Substitution by Substitution: A Minibinder Against an NTF2-Family Protein

The target is a Nuclear transport factor 2 family protein from the Bacteroidota/Chlorobiota group. Proteins of this family typically fold as a curved sheet packed against helices.

Target sequence: MDNETQLTSEEIKSLRLVKDELEIRALADKFSDAANRKDGEAFQSLWATAGVWKIGPPINMEFKGKENMGASITHMLGLWDFFVQLTGPGVITITADKATARFYVNEIARKTEDKSGNYNLSMYDDELIKENGRWVFLKRTYYTIYQDATTYDGLIQELPKLK

The binder is a 72-residue miniprotein with two helices joined by a short loop.

Starting sequence: MRRRRGRRRSRRRKALKKELKKVQKAAKKVQDKLNKLMGKDLTPEERDQARALLAAIAFLMQAMWSIIRRIR

Here is the predicted structure of the unmutated complex.
């Protein structure tokens, strides 16, 4: 790397872009992890203060504000005893301190009571900003691509409790 | 036969879309109440109200999906 002192302007710019892309990918992964653990505080921390979580057509609903996000996740996912969302590779476009992204996700949800559930394939269309030096979601819009209501007869094991 | 079946499907689809719009309107009212409520510091009573509104939203979203699946 720099032998003792200096990176070029172009090298610094390139390193910032790599760091920014890694942080944005991590943010999408943290979103799924927080949802899977029903961790409202962790989930809330991923959002801009004035963030908007939108469910696209045909549902067309939205939740506004960081505080609303933390409260919403525990109740919305509380209908399911088992919920796992997996975030796939994303397409990210960064322009200075703003970014857009698309992340495909799949989800399995089930009630223990009667083993009824859903399998979803979906896509998040994202707008991101830096707030206080950190990448956060300004807007996430959830688009359902495929939903299958079904019965899951498999074995579920609880996730380990994290500190 | 085909014409009659097409007319029944059209009427059923129209009725389901009307039902969907009613549920969407109810969900928007609940959502607007929640968004207004969460814009301030909450009393214990208001926190209880917020929890009830969130539960109603979750229920209404399931109802909307149920109707949407039937439109097809």
């Amino acid at each position: 790397m720099d032998n003792e002192t200096q990176l070029t302007s172009e090298e610094i710019k390139s390193l910032r872009l790599v760091k920014d892309e890694l942080e944005i990918r991590a943010l999408a992964d943290k979103f799924s992890d927080a949802a899977n653990r029903k961790d409202g505080e962790a989930f809330q921390s991923l959002w801009a203060t004035a963030g908007v979580w939108k469910i696209g057509p045909p549902i067309n609903m939205e939740f506004k504000g960081k505080e609303n996000m933390g409260a919403s996740i525990t109740h919305m996912l509380g209908l399911w005893d088992f919920f796992v969302q997996l975030t796939g590779p994303g397409v990210i476009t960064i322009t200075a301190d703003k970014a857009t992204a698309r992340f495909y996700v799949n989800e399995i949800a089930r009630k223990t009571e009667d083993k009824s559930g859903n399998y979803n394939l979906s896509m998040y269309d994202d707008e991101l900003i830096k707030e206080n030096g950190r990448w956060v979601f300004l807007k996430r819009t959830y688009y359902t691509i495929y939903q299958d209501a079904t019965t899951y007869d498999g074995l579920i094991q609880e996730l380990p409790k994290l500190k | 036969m085909r014409r009659r079946r097409g007319r029944r499907r059209s009427r059923r689809r129209k009725a389901l879309k009307k039902e969907l719009k009613k549920v969407q309107k109810a969900a928007k009212k609940v959502q607007d109440k929640l968004n207004k409520l969460m814009g301030k510091d909450l009393t214990p009573e208001e926190r209880d109200q917020a929890r009830a509104l969130l539960a109603a939203i979750a229920f209404l979203m399931q109802a909307m999906w149920s109707i949407i699946r039937r439109i097809r």

The site is mostly greasy with a polar rim. Binder helix 1 lies near target residues Pro58, Met61, Glu62, Phe63 and Asn68. Helix 2 covers Ala71, Ser72, His75, Met76 and Leu79, and its far end reaches Ile59, Thr144 and Gln147. Structures and outcomes alike are computed: every gain, loss or neutral effect below is a model's estimate, not a measurement. Each round alters the parent sequence, meaning the best design so far.

Could you estimate whether Q31R/R51H/M64V strengthens, weakens or preserves binding to the target? In the parent sequence, binder Gln31 on helix 1 rests on target Met61 and Glu62 and hydrogen-bonds to the backbone of Glu62. On helix 2, Arg51 touches target His75, and Met64 covers target Ile59 and Met61.
Result: Weakens it, by this estimate. The parent sequence stays. The model gives no reliable placement for the variant, so its contacts can't be compared. Valine's smaller side chain may cover less of the greasy patch, but the three substitutions can't be separated.

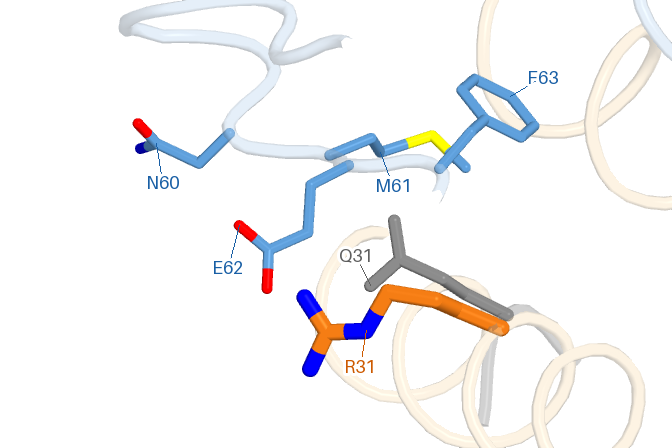
Close-up of Q31R, laid onto the earlier design's pose, with target Asn60, Met61, Glu62 and Phe63 in blue, the old side chain in gray and the new one in orange. These views use one predicted model apiece and draw its polar contacts as dashes; the discussion ignores those that don't recur across predictions.

Is M61H predicted to bring about stronger binding than the parent sequence? Binder Met61, on helix 2, sits against target Ile55, Met61 and Met76.
Result: Yes, stronger binding is predicted, and M61H is carried forward. His61 keeps target Met61 and Met76 but gives up Ile55. Nearby, binder Asn35 gains a hydrogen bond to the backbone of Glu62, and binder Gln62 gains one to the backbone of Leu79 and settles on Trp80. These new polar contacts may outweigh the lost greasy one.

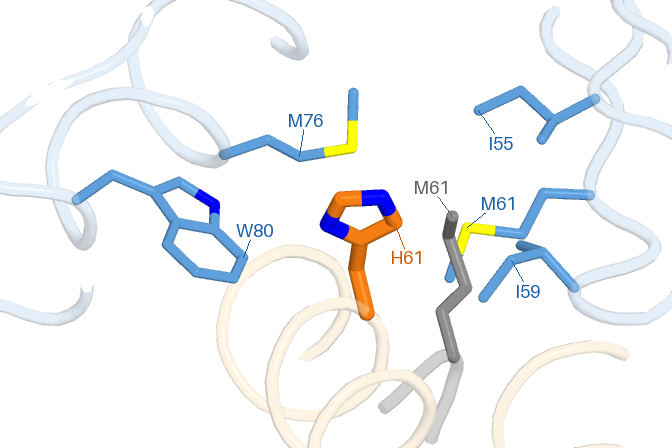
Close-up of M61H, with target Ile55, Ile59, Met61, Met76 and Trp80.

What's the predicted binding verdict on L34I/N35F/A55V? On helix 1, binder Leu34 covers target Asn68, while Asn35 hydrogen-bonds to Asn68 and to the backbones of Glu62 and Lys64. On helix 2, Ala55 just grazes His75.
Result: Unfavorable, with much weaker binding expected. The parent sequence stays. No trustworthy pose comes back. Phenylalanine's side chain can't hydrogen-bond as asparagine's does, a likely contributor, though the round doesn't isolate it.

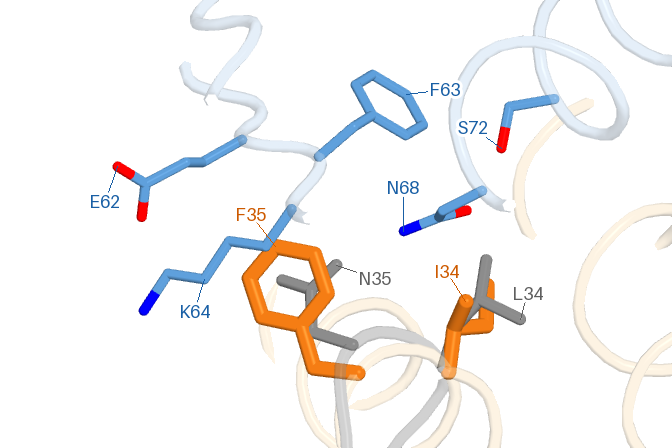
Close-up of L34I and N35F, laid onto the earlier design's pose, with target Glu62, Phe63, Lys64, Asn68 and Ser72.

Give me a call on S66D: keep, cut, or indifferent? Binder Ser66, on helix 2, hydrogen-bonds to target Lys111.
Result: Keep; binding is predicted to improve, and S66D joins the parent sequence. Asp66 forms a salt bridge with Lys111, and binder Arg69 shifts from target Ser116 to Asn118. Opposite charges attract, which probably explains the gain, even with Arg69's like charge close to the same lysine.

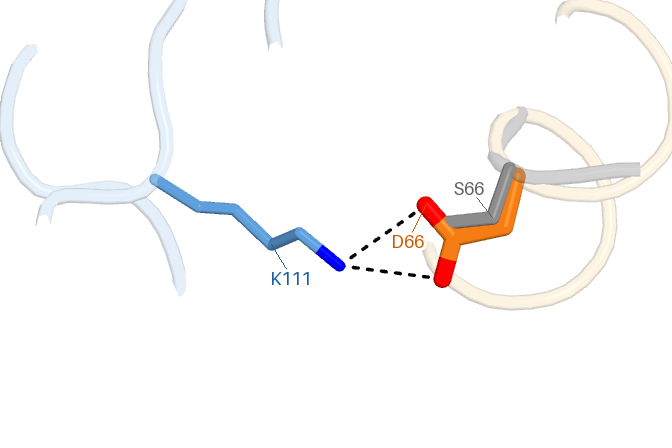
Close-up of S66D, with target Lys111.

Is Q62P expected to increase the affinity of the binder for the target? Binder Gln62, on helix 2, hydrogen-bonds to the backbone of target Leu79 and lies against Trp80 and Lys111.
Result: No; a large decrease is expected, and the parent sequence stays. The interface can't be modelled with confidence. Proline disrupts the regular hydrogen bonding inside a helix, so the likely damage is to helix 2 itself as well as to the glutamine's contacts.

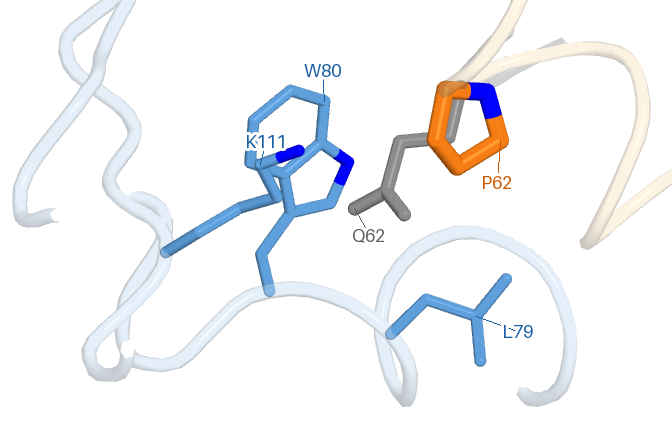
Close-up of Q62P, laid onto the earlier design's pose, with target Leu79, Trp80 and Lys111.

What does L54Y do to the predicted strength of the complex? Binder Leu54, on helix 2, nestles against target Ala71, Ser72 and His75.
Result: Weakens it, so the parent sequence stays. Tyr54 keeps all three neighbors and adds hydrogen bonds to Asn68, side chain and backbone. However, binder Gln62 loses its hydrogen bond to the backbone of Leu79 and its contact with Lys111. Tyrosine's extra bulk may disturb the surrounding fit.

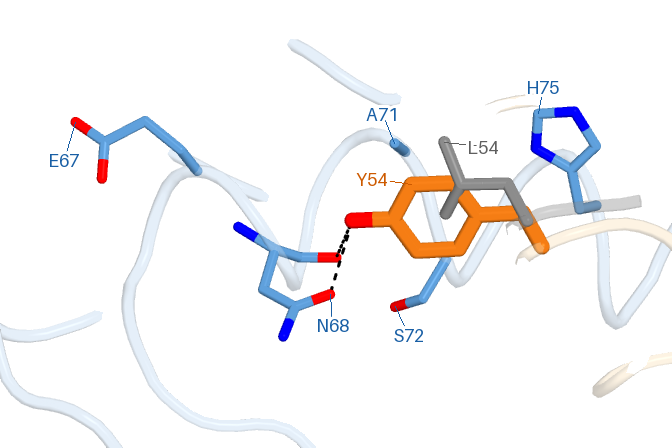
Close-up of L54Y, with target Glu67, Asn68, Ala71, Ser72 and His75.

Could you estimate whether M38H strengthens, weakens or preserves binding? Binder Met38, in the loop, leans on target Glu67 and Asn68.
Result: Preserves it, by this estimate; the substitution is not adopted. His38 turns to target Lys64 and Gly65 instead. Binder His61 gains Ile59, while Asn35 loses its hydrogen bond to Asn68. The swapped contacts may roughly cancel.

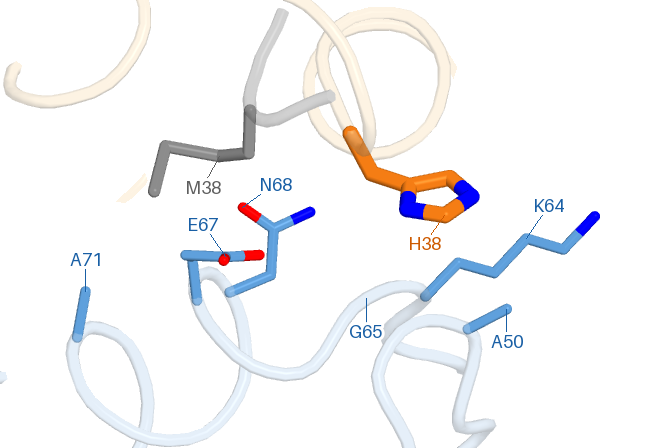
Close-up of M38H, with target Ala50, Lys64, Gly65, Glu67, Asn68 and Ala71.

Is K14R/R51E/F59E/Q62M predicted to bring about stronger binding than the parent sequence? Binder Lys14 on helix 1 and Arg51 on helix 2 have no steady target contact. Phe59 only brushes target Leu79, and Gln62 has the contacts described earlier.
Result: Yes, stronger binding is predicted, and all four substitutions are carried forward. Glu51 now hydrogen-bonds to target His75, and Met62 covers Leu79, Trp80 and Lys111. Glu59 still only brushes Leu79, and Arg14 touches nothing. Methionine's greasy side chain plausibly suits Leu79 and Trp80, but the credit can't be divided.

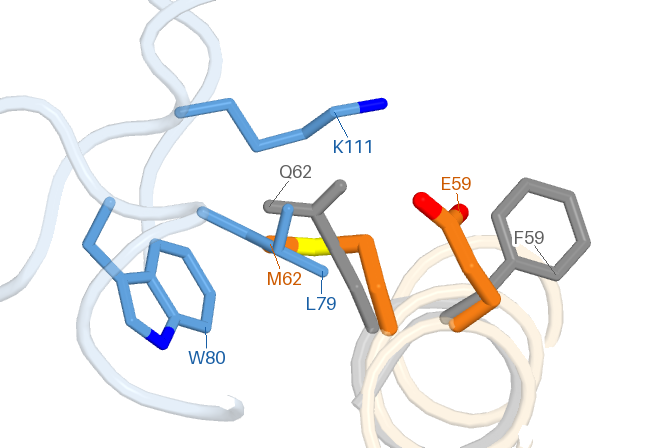
Close-up of Q62M and F59E, with target Leu79, Trp80 and Lys111.

What's the predicted verdict on I57L/E59N/W65L/I68V? All four lie on helix 2. Binder Ile57 covers target Met61 and Phe63; Glu59 grazes Leu79; Trp65 spans Ile59, Asn118 and Gln147; Ile68 sits on Pro58 and Ile59.
Result: Unfavorable, with much weaker binding expected. The parent sequence stays. No dependable pose emerges. Losing tryptophan's broad aromatic surface is one plausible cause among four changes.

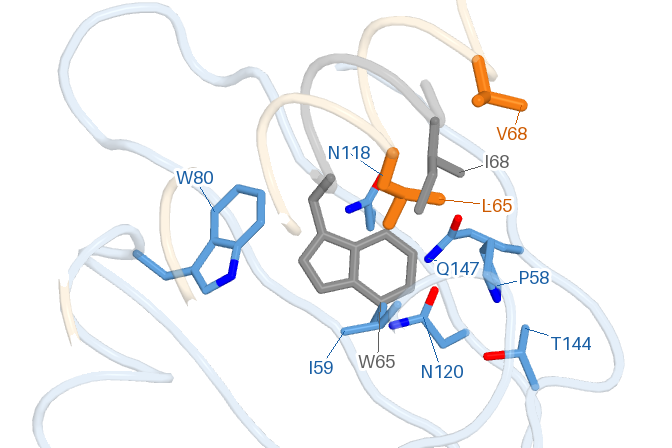
Close-up of W65L and I68V, with target Pro58, Ile59, Trp80, Asn118, Asn120, Thr144 and Gln147.

Keep, cut, or indifferent: what's the call on L54Y/I68V/I71L? Binder Leu54 holds target Ala71, Ser72 and His75, Ile68 holds Pro58 and Ile59, and Ile71, near the end of helix 2, has no steady contact.
Result: Cut; binding is predicted to worsen, and the parent sequence stays. Tyr54 hydrogen-bonds to Asn68 but leaves Ser72, and the shorter Val68 keeps only Pro58. Binder Gln31 also loses its packing against Met61 and Glu62. The lost packing may matter, though no single change can be blamed.

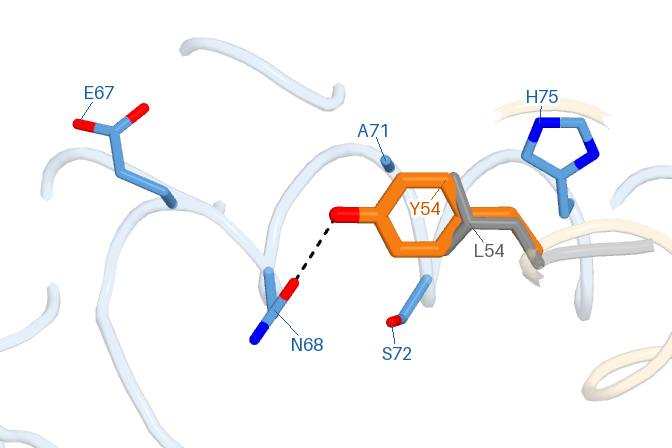
Close-up of L54Y, with target Glu67, Asn68, Ala71, Ser72 and His75.

Is K40G expected to increase the binder's affinity for the target? Binder Lys40, in the loop, has no steady target contact.
Result: No; no real change is expected, and the parent sequence stays. Gly40 touches nothing either, which fits the flat outcome.

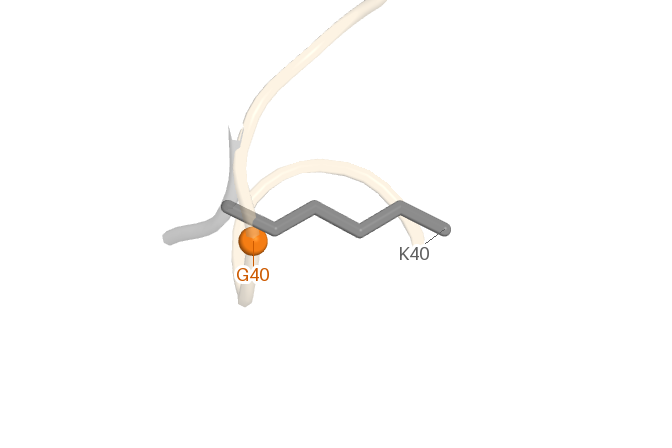
Close-up of K40G, where no target residue is close enough to be drawn.

What does W65S do to the predicted strength of the complex? Binder Trp65, on helix 2, covers target Ile59, Asn118 and Gln147.
Result: Weakens it greatly, so the parent sequence stays. The model no longer settles on a credible interface. Only this residue changes, so the predicted loss belongs to it: small, polar serine probably can't replace the tryptophan's large greasy surface.

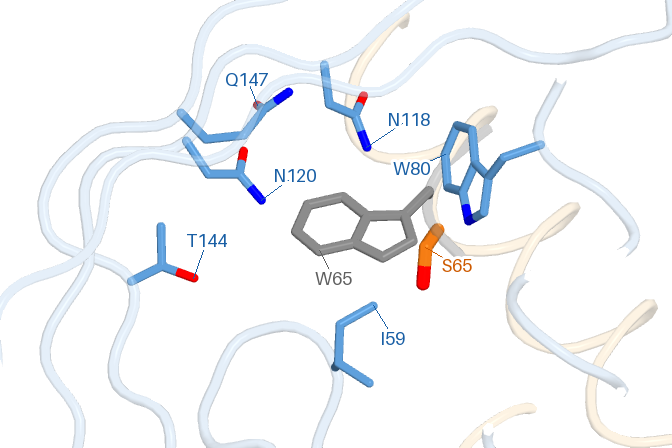
Close-up of W65S, laid onto the earlier design's pose, with target Ile59, Trp80, Asn118, Asn120, Thr144 and Gln147.

Could you estimate whether R12E/Q31L/L54Y strengthens, weakens or preserves binding? Binder Arg12 has no steady contact. Gln31 touches target Met61 and Glu62 and hydrogen-bonds to the backbone of Glu62, and Leu54 holds Ala71, Ser72 and His75.
Result: Weakens it greatly, by this estimate; the parent sequence stays. The binder's pose shifts. Leu31 only grazes Met61, and Tyr54 moves to Phe63 and the backbone of Glu62. Binder Gln24 loses its hydrogen bond to the backbone of Pro58. Tyrosine's bulk may contribute, but the round doesn't isolate it.

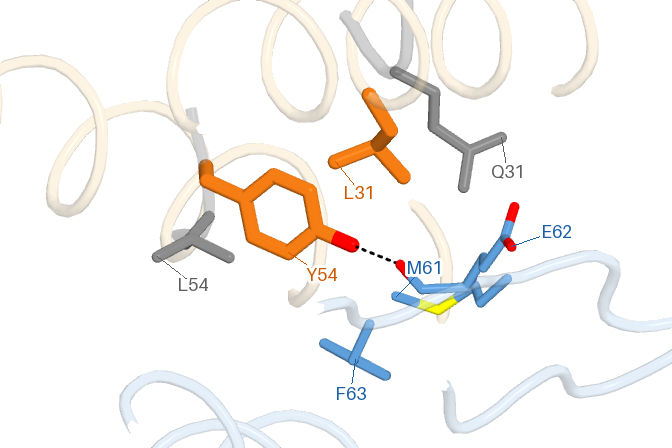
Close-up of L54Y and Q31L, with the old binder laid onto the new pose and target Met61, Glu62 and Phe63 shown.

Is V23L/Q31L/D48A predicted to bring about stronger binding than the parent sequence? Of these, only binder Gln31 has steady target contacts, the same ones as before; Val23 on helix 1 and Asp48 on helix 2 have none.
Result: Yes, stronger binding is predicted, and all three are carried forward. Leu31 gives up the hydrogen bond and rests on target Met61 and Phe63. A greasy side chain suits those neighbors, a likely part of the gain, though the other two changes may also contribute.

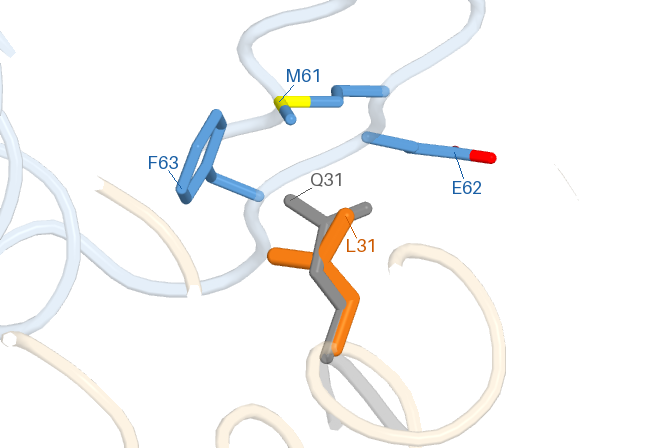
Close-up of Q31L, with target Met61, Glu62 and Phe63.

What's the predicted verdict on L54Y, alone in this newer parent sequence? Binder Leu54 still covers target Ala71, Ser72 and His75.
Result: Unfavorable, with much weaker binding expected; the parent sequence stays. Tyr54 keeps those neighbors and gains Asn68, including a hydrogen bond. Yet binder Asn35 loses its hydrogen bonds to Asn68 and to the backbones of Glu62 and Lys64. The larger side chain may be pushing that network apart.

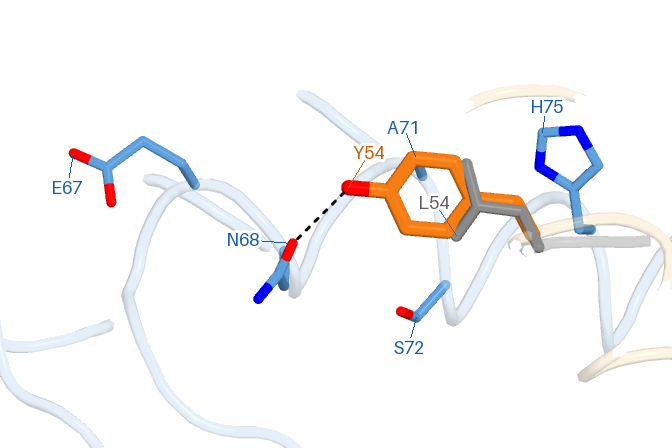
Close-up of L54Y, with target Glu67, Asn68, Ala71, Ser72 and His75.

Give me a call on G39N: keep, cut, or indifferent? Binder Gly39, in the loop, just grazes target Glu67.
Result: Indifferent; binding is predicted to stay flat, and the parent sequence stays. Asn39 makes no steady contact, so little seems to be at stake here.

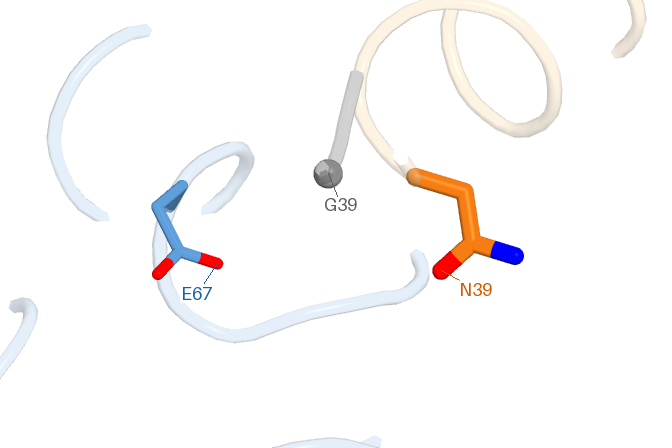
Close-up of G39N, with target Glu67.

Is R11A expected to increase the binder's affinity for the target? Binder Arg11, on helix 1, has no steady target contact.
Result: No; no real change is expected, and the parent sequence stays. Ala11 touches nothing, and binder Trp65 picks up target Trp80 without a visible benefit.

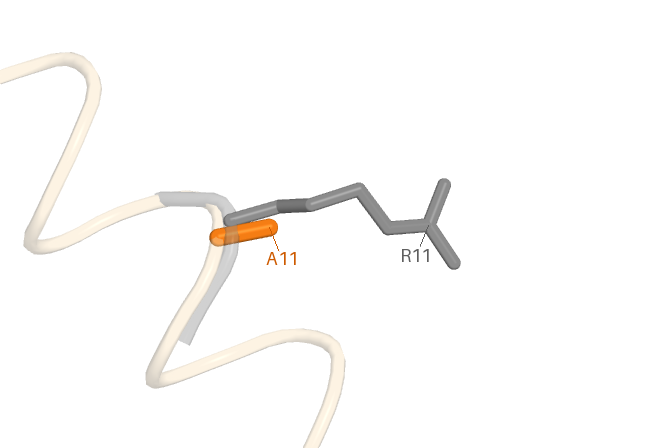
Close-up of R11A, where no target residue is close enough to be drawn.

What does R72L do to the predicted strength of the complex? Binder Arg72, at the C-terminal end, forms a salt bridge with target Asp148, hydrogen-bonds to the backbone of Ala149 and lies against Ala149.
Result: Weakens it, so the parent sequence stays. Leu72 still touches Gln147, Asp148 and Ala149, but it has no charge to pair with the aspartate, which probably explains the loss.

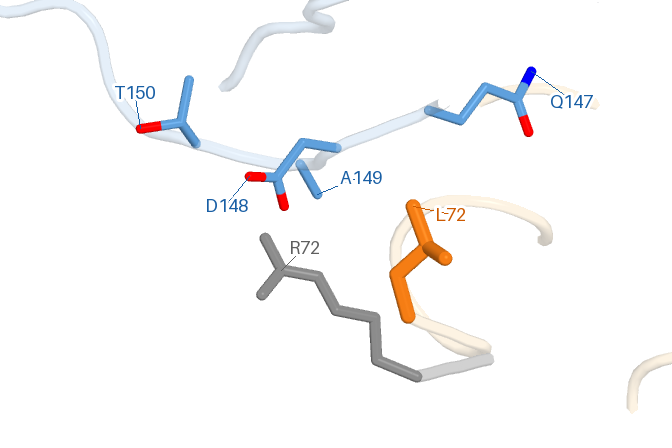
Close-up of R72L, with target Gln147, Asp148, Ala149 and Thr150.

Could you estimate whether Q49E/I68V/R72L strengthens, weakens or preserves binding? Binder Gln49, on helix 2, has no steady contact. Ile68 sits on target Pro58 and Ile59, and Arg72 has the contacts just described.
Result: Weakens it, by this estimate; the parent sequence stays. Val68 loses Ile59, Leu72 again lacks the salt bridge, and binder Asn35 drops its hydrogen bonds to the backbones of Glu62 and Lys64. The missing charge pair likely contributes, as it probably did when R72L was tried alone.

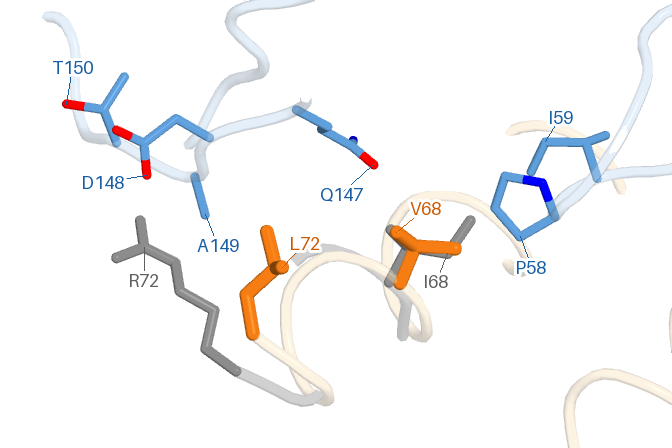
Close-up of R72L and I68V, with target Pro58, Ile59, Gln147, Asp148, Ala149 and Thr150.

The best design is therefore the parent sequence that emerged from the V23L/Q31L/D48A round. It carries M61H, S66D, K14R/R51E/F59E/Q62M and V23L/Q31L/D48A, and is predicted to bind far more strongly than the start.

Final sequence: MRRRRGRRRSRRRRALKKELKKLQKAAKKVLDKLNKLMGKDLTPEERAQAEALLAAIAELHMAMWDIIRRIR

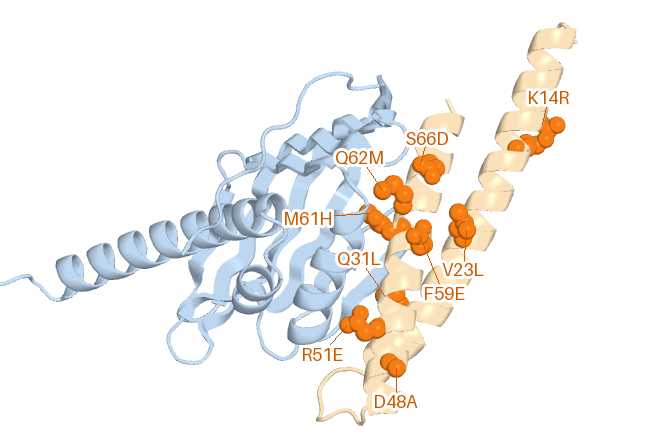
The whole final complex, with the target in pale blue, the binder in pale orange, and the side chains that differ from the start as orange spheres.

What does this target want from a binder? The predictions favor a greasy core with well-placed polar contacts around it. The clearest demand is at position 65, where tryptophan covers target Ile59, Asn118 and Gln147, and a change to serine alone is predicted to be ruinous. Position 54 favors leucine against Ala71, Ser72 and His75: tyrosine fares worse in every round that includes it, twice on its own, despite gaining hydrogen bonds.

Charge matters at the edges. An acid at position 66 pairs with Lys111, and an arginine at position 72 pairs with Asp148; leucine there keeps contact but loses predicted strength. At position 61, histidine is favored over methionine beside target Met61 and Met76.

Other lessons are less certain because changes came together. Leucine at 31 and methionine at 62 appear in designs predicted to improve and sit on greasy target residues, but leucine at 31 also appears in a failed combination. Asparagine at 35 looks worth protecting for its hydrogen bonds, and isoleucine at 68 for its fit on Pro58 and Ile59, though neither was tested alone. Proline at 62, within helix 2, is best avoided. Positions 11, 39 and 40 appear tolerant, so changes there are expected to gain little.